# Nanobody variants against an archaeal CRM domain-containing protein

The target is a CRM domain-containing protein from Archaea.

Target sequence: MLQQKEIQLGKKGITPEFIKDIENRLEKHRNITLKVGVLKSIRPEGKADVKKYADELVEKLGEKYTVKTLGFSIFLRKWRKARVPKE

Starting nanobody, numbered sequentially along the chain: QVQLVESGGGVVQPGRSLRLSCAASGFTGSIIEMGWYRQAPGKQRELVASIKTFVGTTNYADSVKGRFTISRDNSKNTMYLQMNSLKPEDTAVYYCARLVFLSSSRQRFETYWGQGTQVTVSS

This is the structural model for those sequences.
Amino acid sequence: MLQQKEIQLGKKGITPEFIKDIENRLEKHRNITLKVGVLKSIRPEGKADVKKYADELVEKLGEKYTVKTLGFSIFLRKWRKARVPKE
Amino acid sequence: QVQLVESGGGVVQPGRSLRLSCAASGFTGSIIEMGWYRQAPGKQRELVASIKTFVGTTNYADSVKGRFTISRDNSKNTMYLQMNSLKPEDTAVYYCARLVFLSSSRQRFETYWGQGTQVTVSS
Repeated sequence: MLQQKEIQLGKKGITPEFIKDIENRLEKHRNITLKVGVLKSIRPEGKADVKKYADELVEKLGEKYTVKTLGFSIFLRKWRKARVPKE
Repeated sequence: QVQLVESGGGVVQPGRSLRLSCAASGFTGSIIEMGWYRQAPGKQRELVASIKTFVGTTNYADSVKGRFTISRDNSKNTMYLQMNSLKPEDTAVYYCARLVFLSSSRQRFETYWGQGTQVTVSS
């Protein structure tokens, strides 16, 4: 069973420090899913805002990460190889 | 339209230095990571040094740590590799590369490569 960890995305948004924290956590715990809770005050459009944050996380973390949304949370996992869509 | 052009290669004696440059043009979208790779005859292309653009962290191959330094000048859209204390084992074609984020809907990324510049270290 993989251990889950949780962090919060707050009013400062997706900063270099936030991304570096995610990278460090998922490198330290290679087989876990990291849950990112989205602070209510930064999602006035609800799930639409959460999707925008998830898209930015994909961009900033890069090709070795997958990102999924569920409710008002974002779930992150790092893979050994890049995850690209098949054609 | 999109171009990466390496320069600064040459033939030098062991122990000398070279500085490679990689000028970029025509790129749109988010540049996620930039780096230098090298390929010696008969070997696979290997990472030499890279920098993640958003967080600013660098990564180096063990064989070049302490001797090579990657840097960038965003105002000139140019990346550099300072190569000090060169060894015959550093002989290779050096390529610059950029990892670009193309689309969130498919999580599409693409790596663009330069044509390469030859570095030869021999006495």

All complexes here are computed models, and the binding outcomes drawn from them are predictions, not measurements.

## 1. F54W/L99H/F101S

The binder's Phe54, in CDR2, rests against target Thr15, Pro16, Ile19 and Lys60, while Leu99 and Phe101, in CDR3, meet target Glu63 and Glu59, respectively. With all three mutated, the modelled interface deteriorates sharply. The variant cannot be placed reliably, and no single mutation can be blamed.

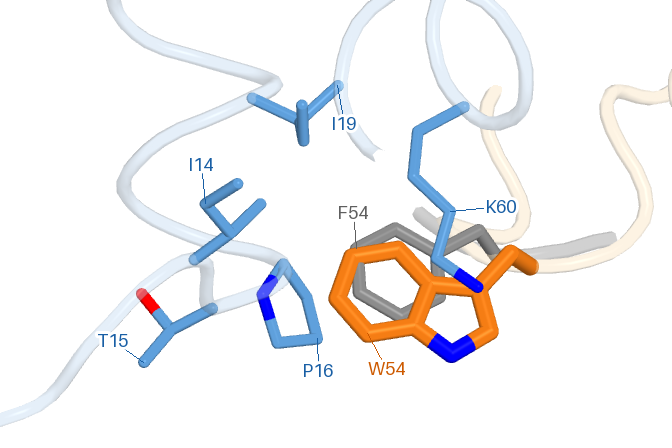
F54W beside target Ile14, Thr15, Pro16, Ile19 and Lys60, with the old side chain gray, the new one orange and target residues blue. Dashes in these pictures mark polar contacts in a single prediction; a bond that most other predictions lack is treated as absent in the text.

## 2. F54L

This step changes only the binder's Phe54, which lies against target Thr15, Pro16, Ile19 and Lys60. The variant ranks far worse than the parent sequence. No dependable binding geometry emerges, suggesting that a hydrophobic side chain is not enough without the broad, flat ring.

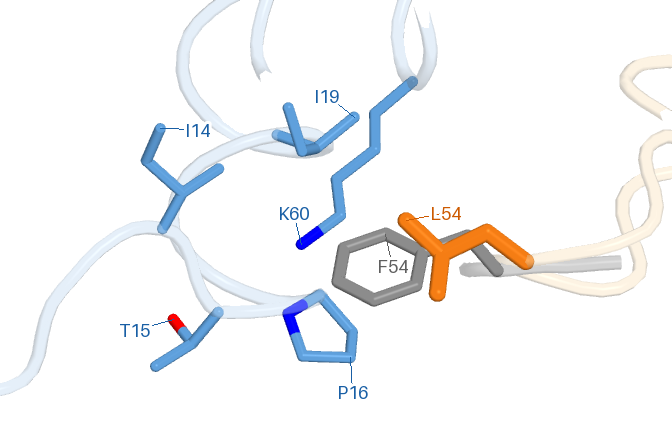
F54L with target Ile14, Thr15, Pro16, Ile19 and Lys60.

## 3. K52A

Alanine replaces Lys52 of CDR2, which forms a salt bridge with Glu23 on a target helix. The design ranks worse. Its position on the target becomes uncertain, plausibly because the charge pair helps to anchor CDR2.

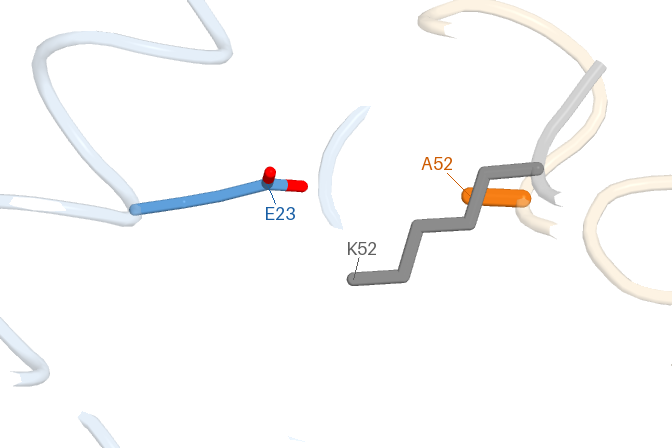
K52A with target Glu23.

## 4. F109Y

Phe109 of CDR3, in contact with target Val58, Gly62 and Glu63, gains a hydroxyl group. The ranking is essentially unchanged, and the parent sequence is kept. Tyr109 hydrogen-bonds to the Val58 backbone and touches Gly62, Glu63 and Val84, which binder Gln107 now also reaches. The hydroxyl seems to be accommodated without net benefit.

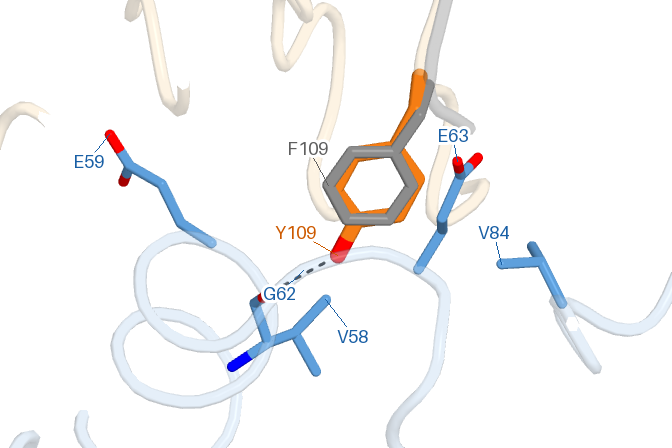
F109Y with target Val58, Glu59, Gly62, Glu63 and Val84.

## 5. I32P

In CDR1, Ile32 leans on target Glu59 and is changed to proline. The modelled interface improves, and this variant becomes the parent sequence. Pro32 only grazes Glu59, so contacts do not explain the gain; proline may restrict the loop to a favorable shape.

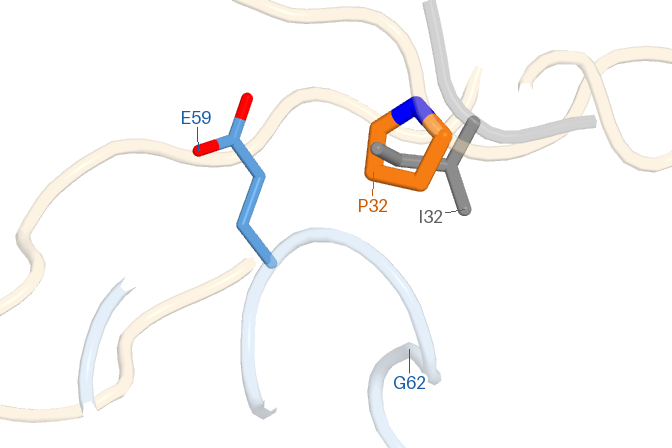
I32P with target Glu59 and Gly62.

## 6. F54R

Arginine takes the place of binder Phe54 on the target patch formed by Thr15, Pro16, Ile19 and Lys60. The result ranks far worse. The model settles on no convincing complex, perhaps because a flexible, charged side chain suits this largely nonpolar surface poorly, especially beside Lys60.

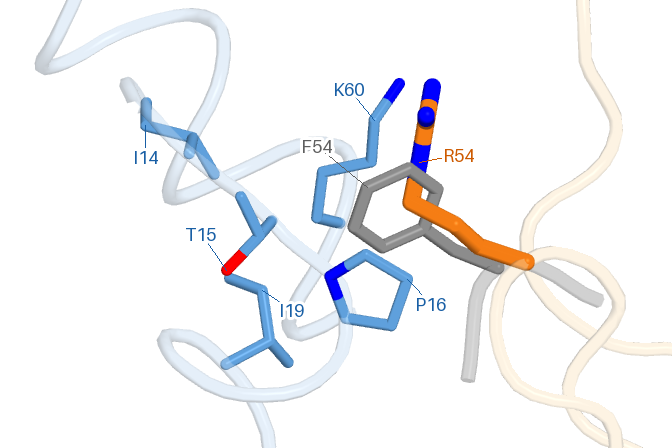
F54R laid onto the earlier design's pose, with target Ile14, Thr15, Pro16, Ile19 and Lys60.

## 7. S104Y

Ser104 of CDR3, which touches and hydrogen-bonds to target Asp55, becomes tyrosine. The variant ranks better and is carried forward. Yet Tyr104 has no consistent partner on the target, and binder Gln107 loses its hydrogen bond to the target's Val67 backbone. The contacts leave this improvement unexplained.

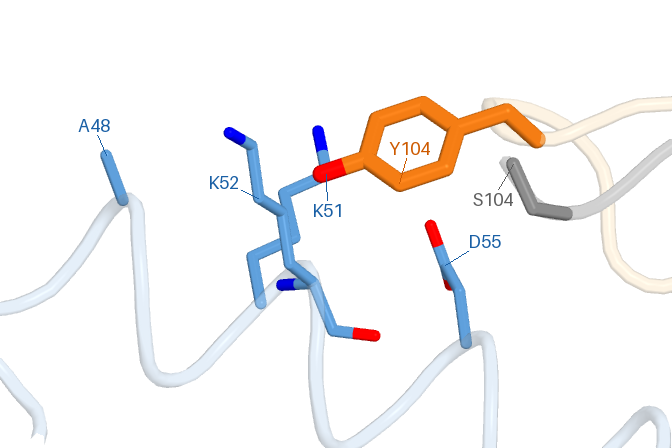
S104Y with the target's Ala48, Lys51, Lys52 and Asp55.

## 8. V55T/T57R/Y104A

In CDR2, Val55 contacts target Pro16, Ile19 and Lys20, and Thr57 just brushes Lys20; Tyr104 of CDR3 makes no lasting contact. Mutating them together improves the modelled interface, giving a new parent sequence.

Thr55 keeps the valine's partners. Arg57 lies along target Lys20, forms a salt bridge with Glu23 and hydrogen-bonds to Asn24. Ala104 touches target Asp55, and binder Gln107 regains its bond to the Val67 backbone, while binder Thr111 loses contact with target Pro85. The arginine's polar contacts are a plausible contributor, but this step does not separate the mutations.

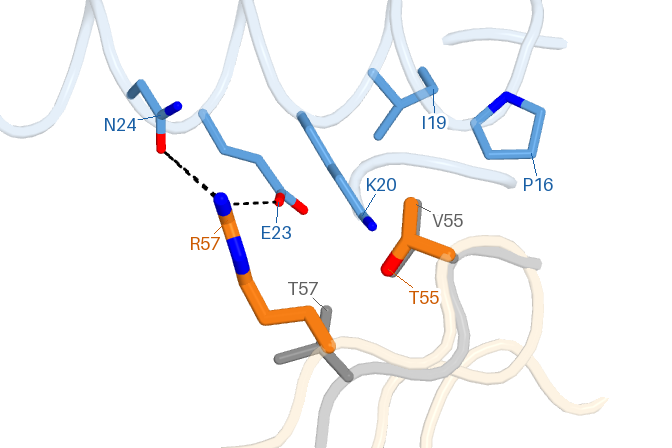
V55T/T57R with target Pro16, Ile19, Lys20, Glu23 and Asn24.

## 9. F109H

Histidine is substituted for binder Phe109, which covers target Val58, Gly62 and Glu63. The modelled interface deteriorates severely, and no reliable arrangement is found. Since tyrosine is tolerated here, the site probably favors a six-membered aromatic ring over the smaller, more polar imidazole.

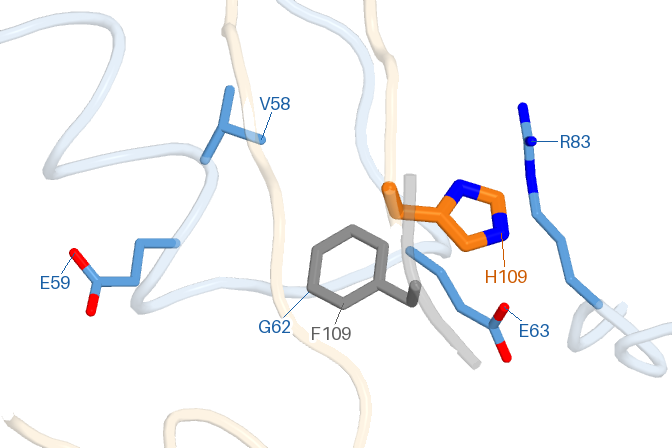
F109H with target Val58, Glu59, Gly62, Glu63 and Arg83.

## 10. R57Y

The binder's Arg57, which engages target Lys20, Glu23 and Asn24, becomes tyrosine. This ranks worse than the parent sequence. Tyr57 retains only the Lys20 contact, and binder Thr55 loses touch with target Pro16. The missing salt bridge and hydrogen bond are the likely cost.

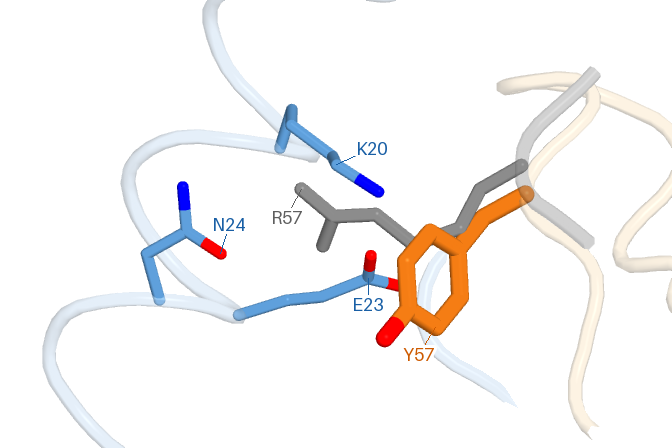
R57Y with target Lys20, Glu23 and Asn24.

## 11. L99T

Leu99 of CDR3 sits against target Glu63 and is exchanged for threonine. The ranking holds about level, so the parent sequence stays. Thr99 scarcely reaches Glu63, which suggests that the leucine's contact contributes little.

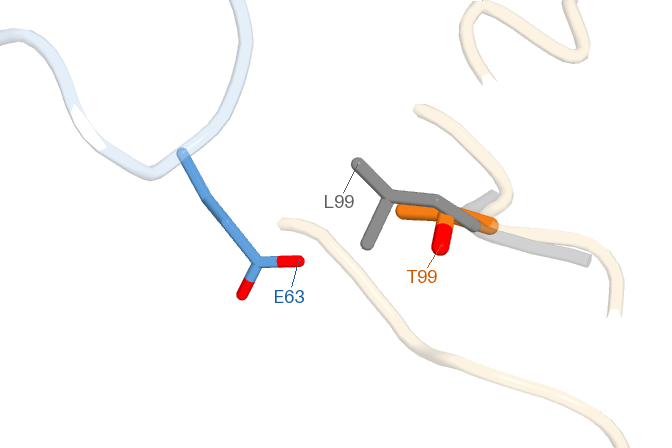
L99T with target Glu63.

## 12. F54I

Isoleucine replaces binder Phe54, which in this parent sequence touches target Ile14 as well as Thr15, Pro16, Ile19 and Lys60. A large deterioration of the modelled interface follows. Ile54 reaches only Pro16 and Lys60, while binder Thr55 and Phe101 lose target Pro16 and Val58, respectively. Like leucine, isoleucine apparently cannot cover the surface that the ring spans.

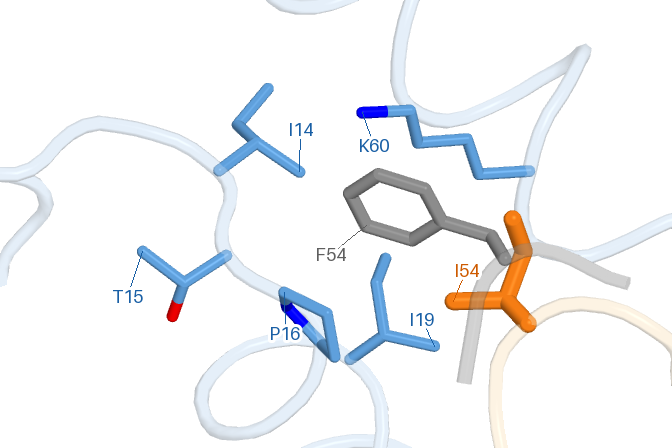
F54I with target Ile14, Thr15, Pro16, Ile19 and Lys60.

## 13. R57L

This step puts leucine in place of binder Arg57, the partner of target Lys20, Glu23 and Asn24. The variant ranks worse. Leu57 still lies against Lys20 but cannot bond to the other two, implying that nonpolar contact is only part of the arginine's role.

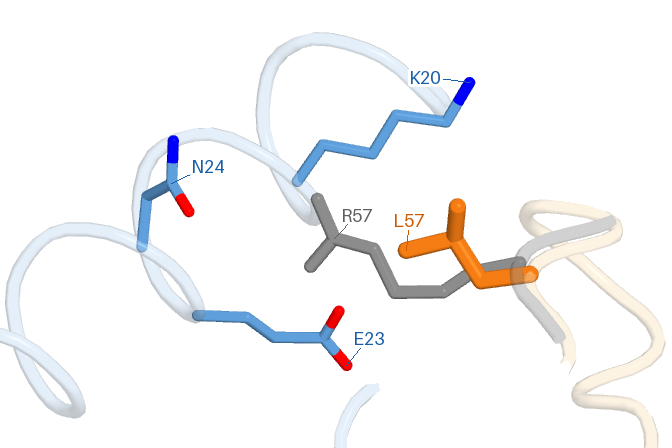
R57L with target Lys20, Glu23 and Asn24.

## 14. R57Q/F101K/Q107D

Binder Arg57, which meets target Lys20, Glu23 and Asn24, changes along with two CDR3 residues. Phe101 contacts target Val58 and Glu59, and Gln107 touches Val58 and hydrogen-bonds to the backbone of Val67 in a target strand. The combination ranks far worse and yields no trustworthy placement. Disturbing both loops, with new charges near nonpolar Val58, may be responsible, but the individual effects are unresolved.

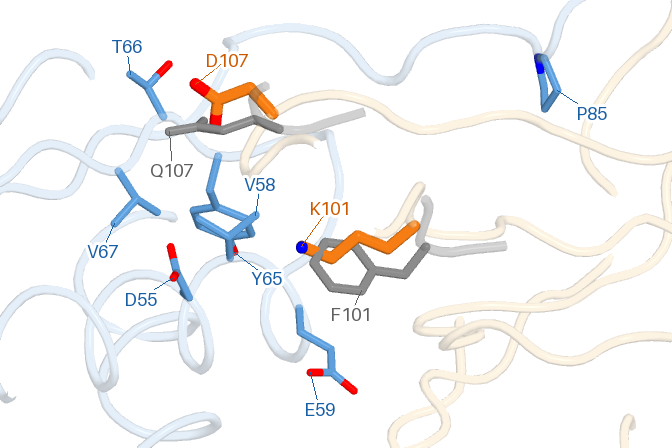
F101K/Q107D with target Asp55, Val58, Glu59, Tyr65, Thr66, Val67 and Pro85.

## 15. R57E

Glutamate reverses the charge of binder Arg57, which pairs with target Glu23 and also contacts Lys20 and Asn24. The modelled interface deteriorates. Glu57 keeps the Lys20 contact but brings a negative charge close to Glu23. Repulsion may contribute, although the similar results with tyrosine and leucine point to loss of the arginine's polar contacts as the common cause.

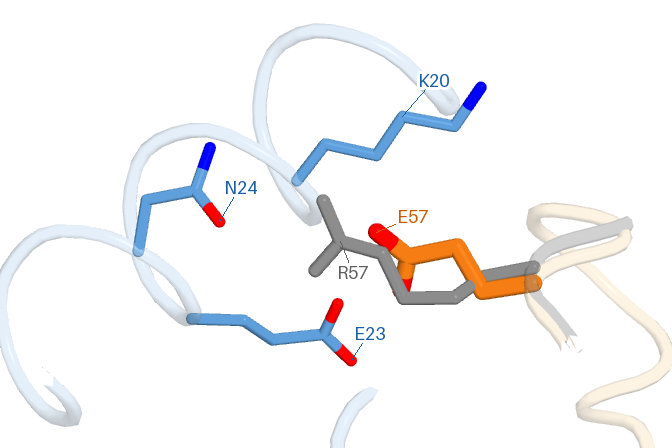
R57E with target Lys20, Glu23 and Asn24.

## 16. K52R/F101Y/R106N

In the parent sequence, Lys52 pairs with target Glu23, Phe101 rests on target Val58 and Glu59, and Arg106 of CDR3 forms a salt bridge with target Glu87. The triple mutant ranks far worse. Arg52 keeps the Glu23 bridge and adds hydrogen bonds to the backbone of target Lys60 and Leu61, Tyr101 preserves the ring's contacts, and Asn106 finds no stable partner. Losing the Glu87 bridge could matter, but none of these mutations is tested alone.

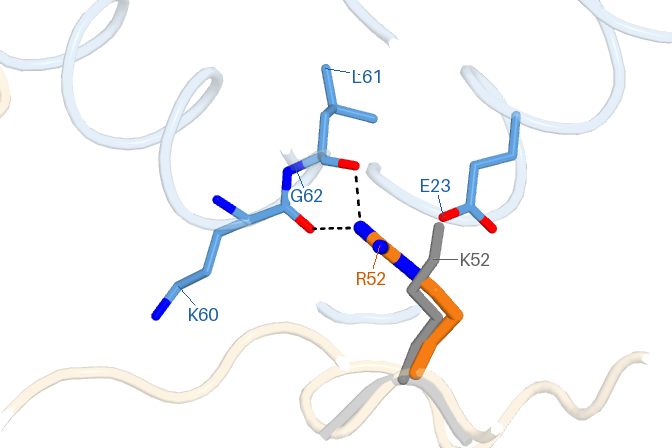
K52R with target Glu23, Lys60, Leu61 and Gly62.

## 17. L99D

The binder's Leu99, adjoining target Glu63, is mutated to aspartate. The design ranks worse. Asp99 forms a salt bridge with target Arg83 but sits near the like-charged Glu63, and binder Arg45 gains a contact with target Pro85. Because threonine is tolerated, the added charge is a likelier cause than the loss of bulk.

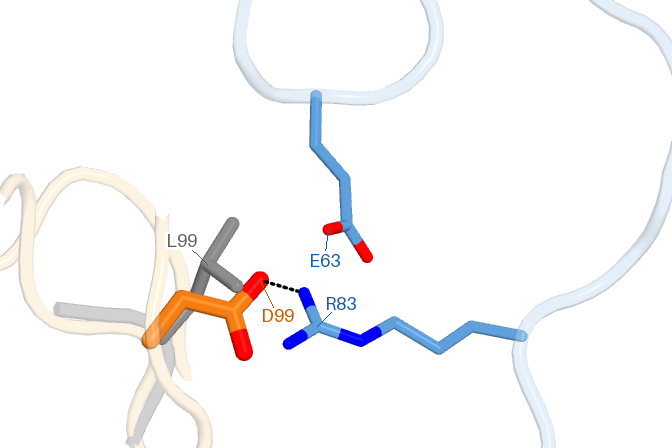
L99D with target Glu63 and Arg83.

## The best design and what the predictions favor

The best design is that of step 8, which differs from the start by I32P/V55T/T57R/S104A. It ranks far better than the starting nanobody, and its interface is predicted with moderate confidence.

Final sequence: QVQLVESGGGVVQPGRSLRLSCAASGFTGSIPEMGWYRQAPGKQRELVASIKTFTGRTNYADSVKGRFTISRDNSKNTMYLQMNSLKPEDTAVYYCARLVFLSASRQRFETYWGQGTQVTVSS

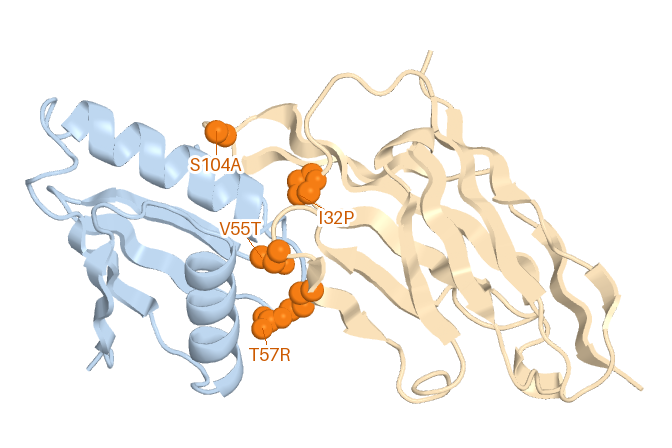
The final complex, with the target pale blue, the binder pale orange and side chains that differ from the start as orange spheres.

The predictions favor two aromatic anchors on the binder. Position 54 does best as phenylalanine, spanning target Ile14 to Pro16, Ile19 and Lys60. Position 109 accepts phenylalanine or tyrosine beside target Val58, Gly62 and Glu63. Positive charge facing target Glu23 is also favored, supplied by binder Lys52 and Arg57, and proline is preferred to isoleucine at binder position 32 despite little direct contact.

Binder Ser30, Thr55, Phe101, Ala104, Arg106 and Gln107 add further modelled contacts, though their separate contributions are not established. Position 99 tolerates leucine or threonine. The predictions argue against aliphatic residues or arginine at 54, histidine at 109, removal of the basic side chain at 52 or 57, and acidic residues next to target Glu23 or Glu63.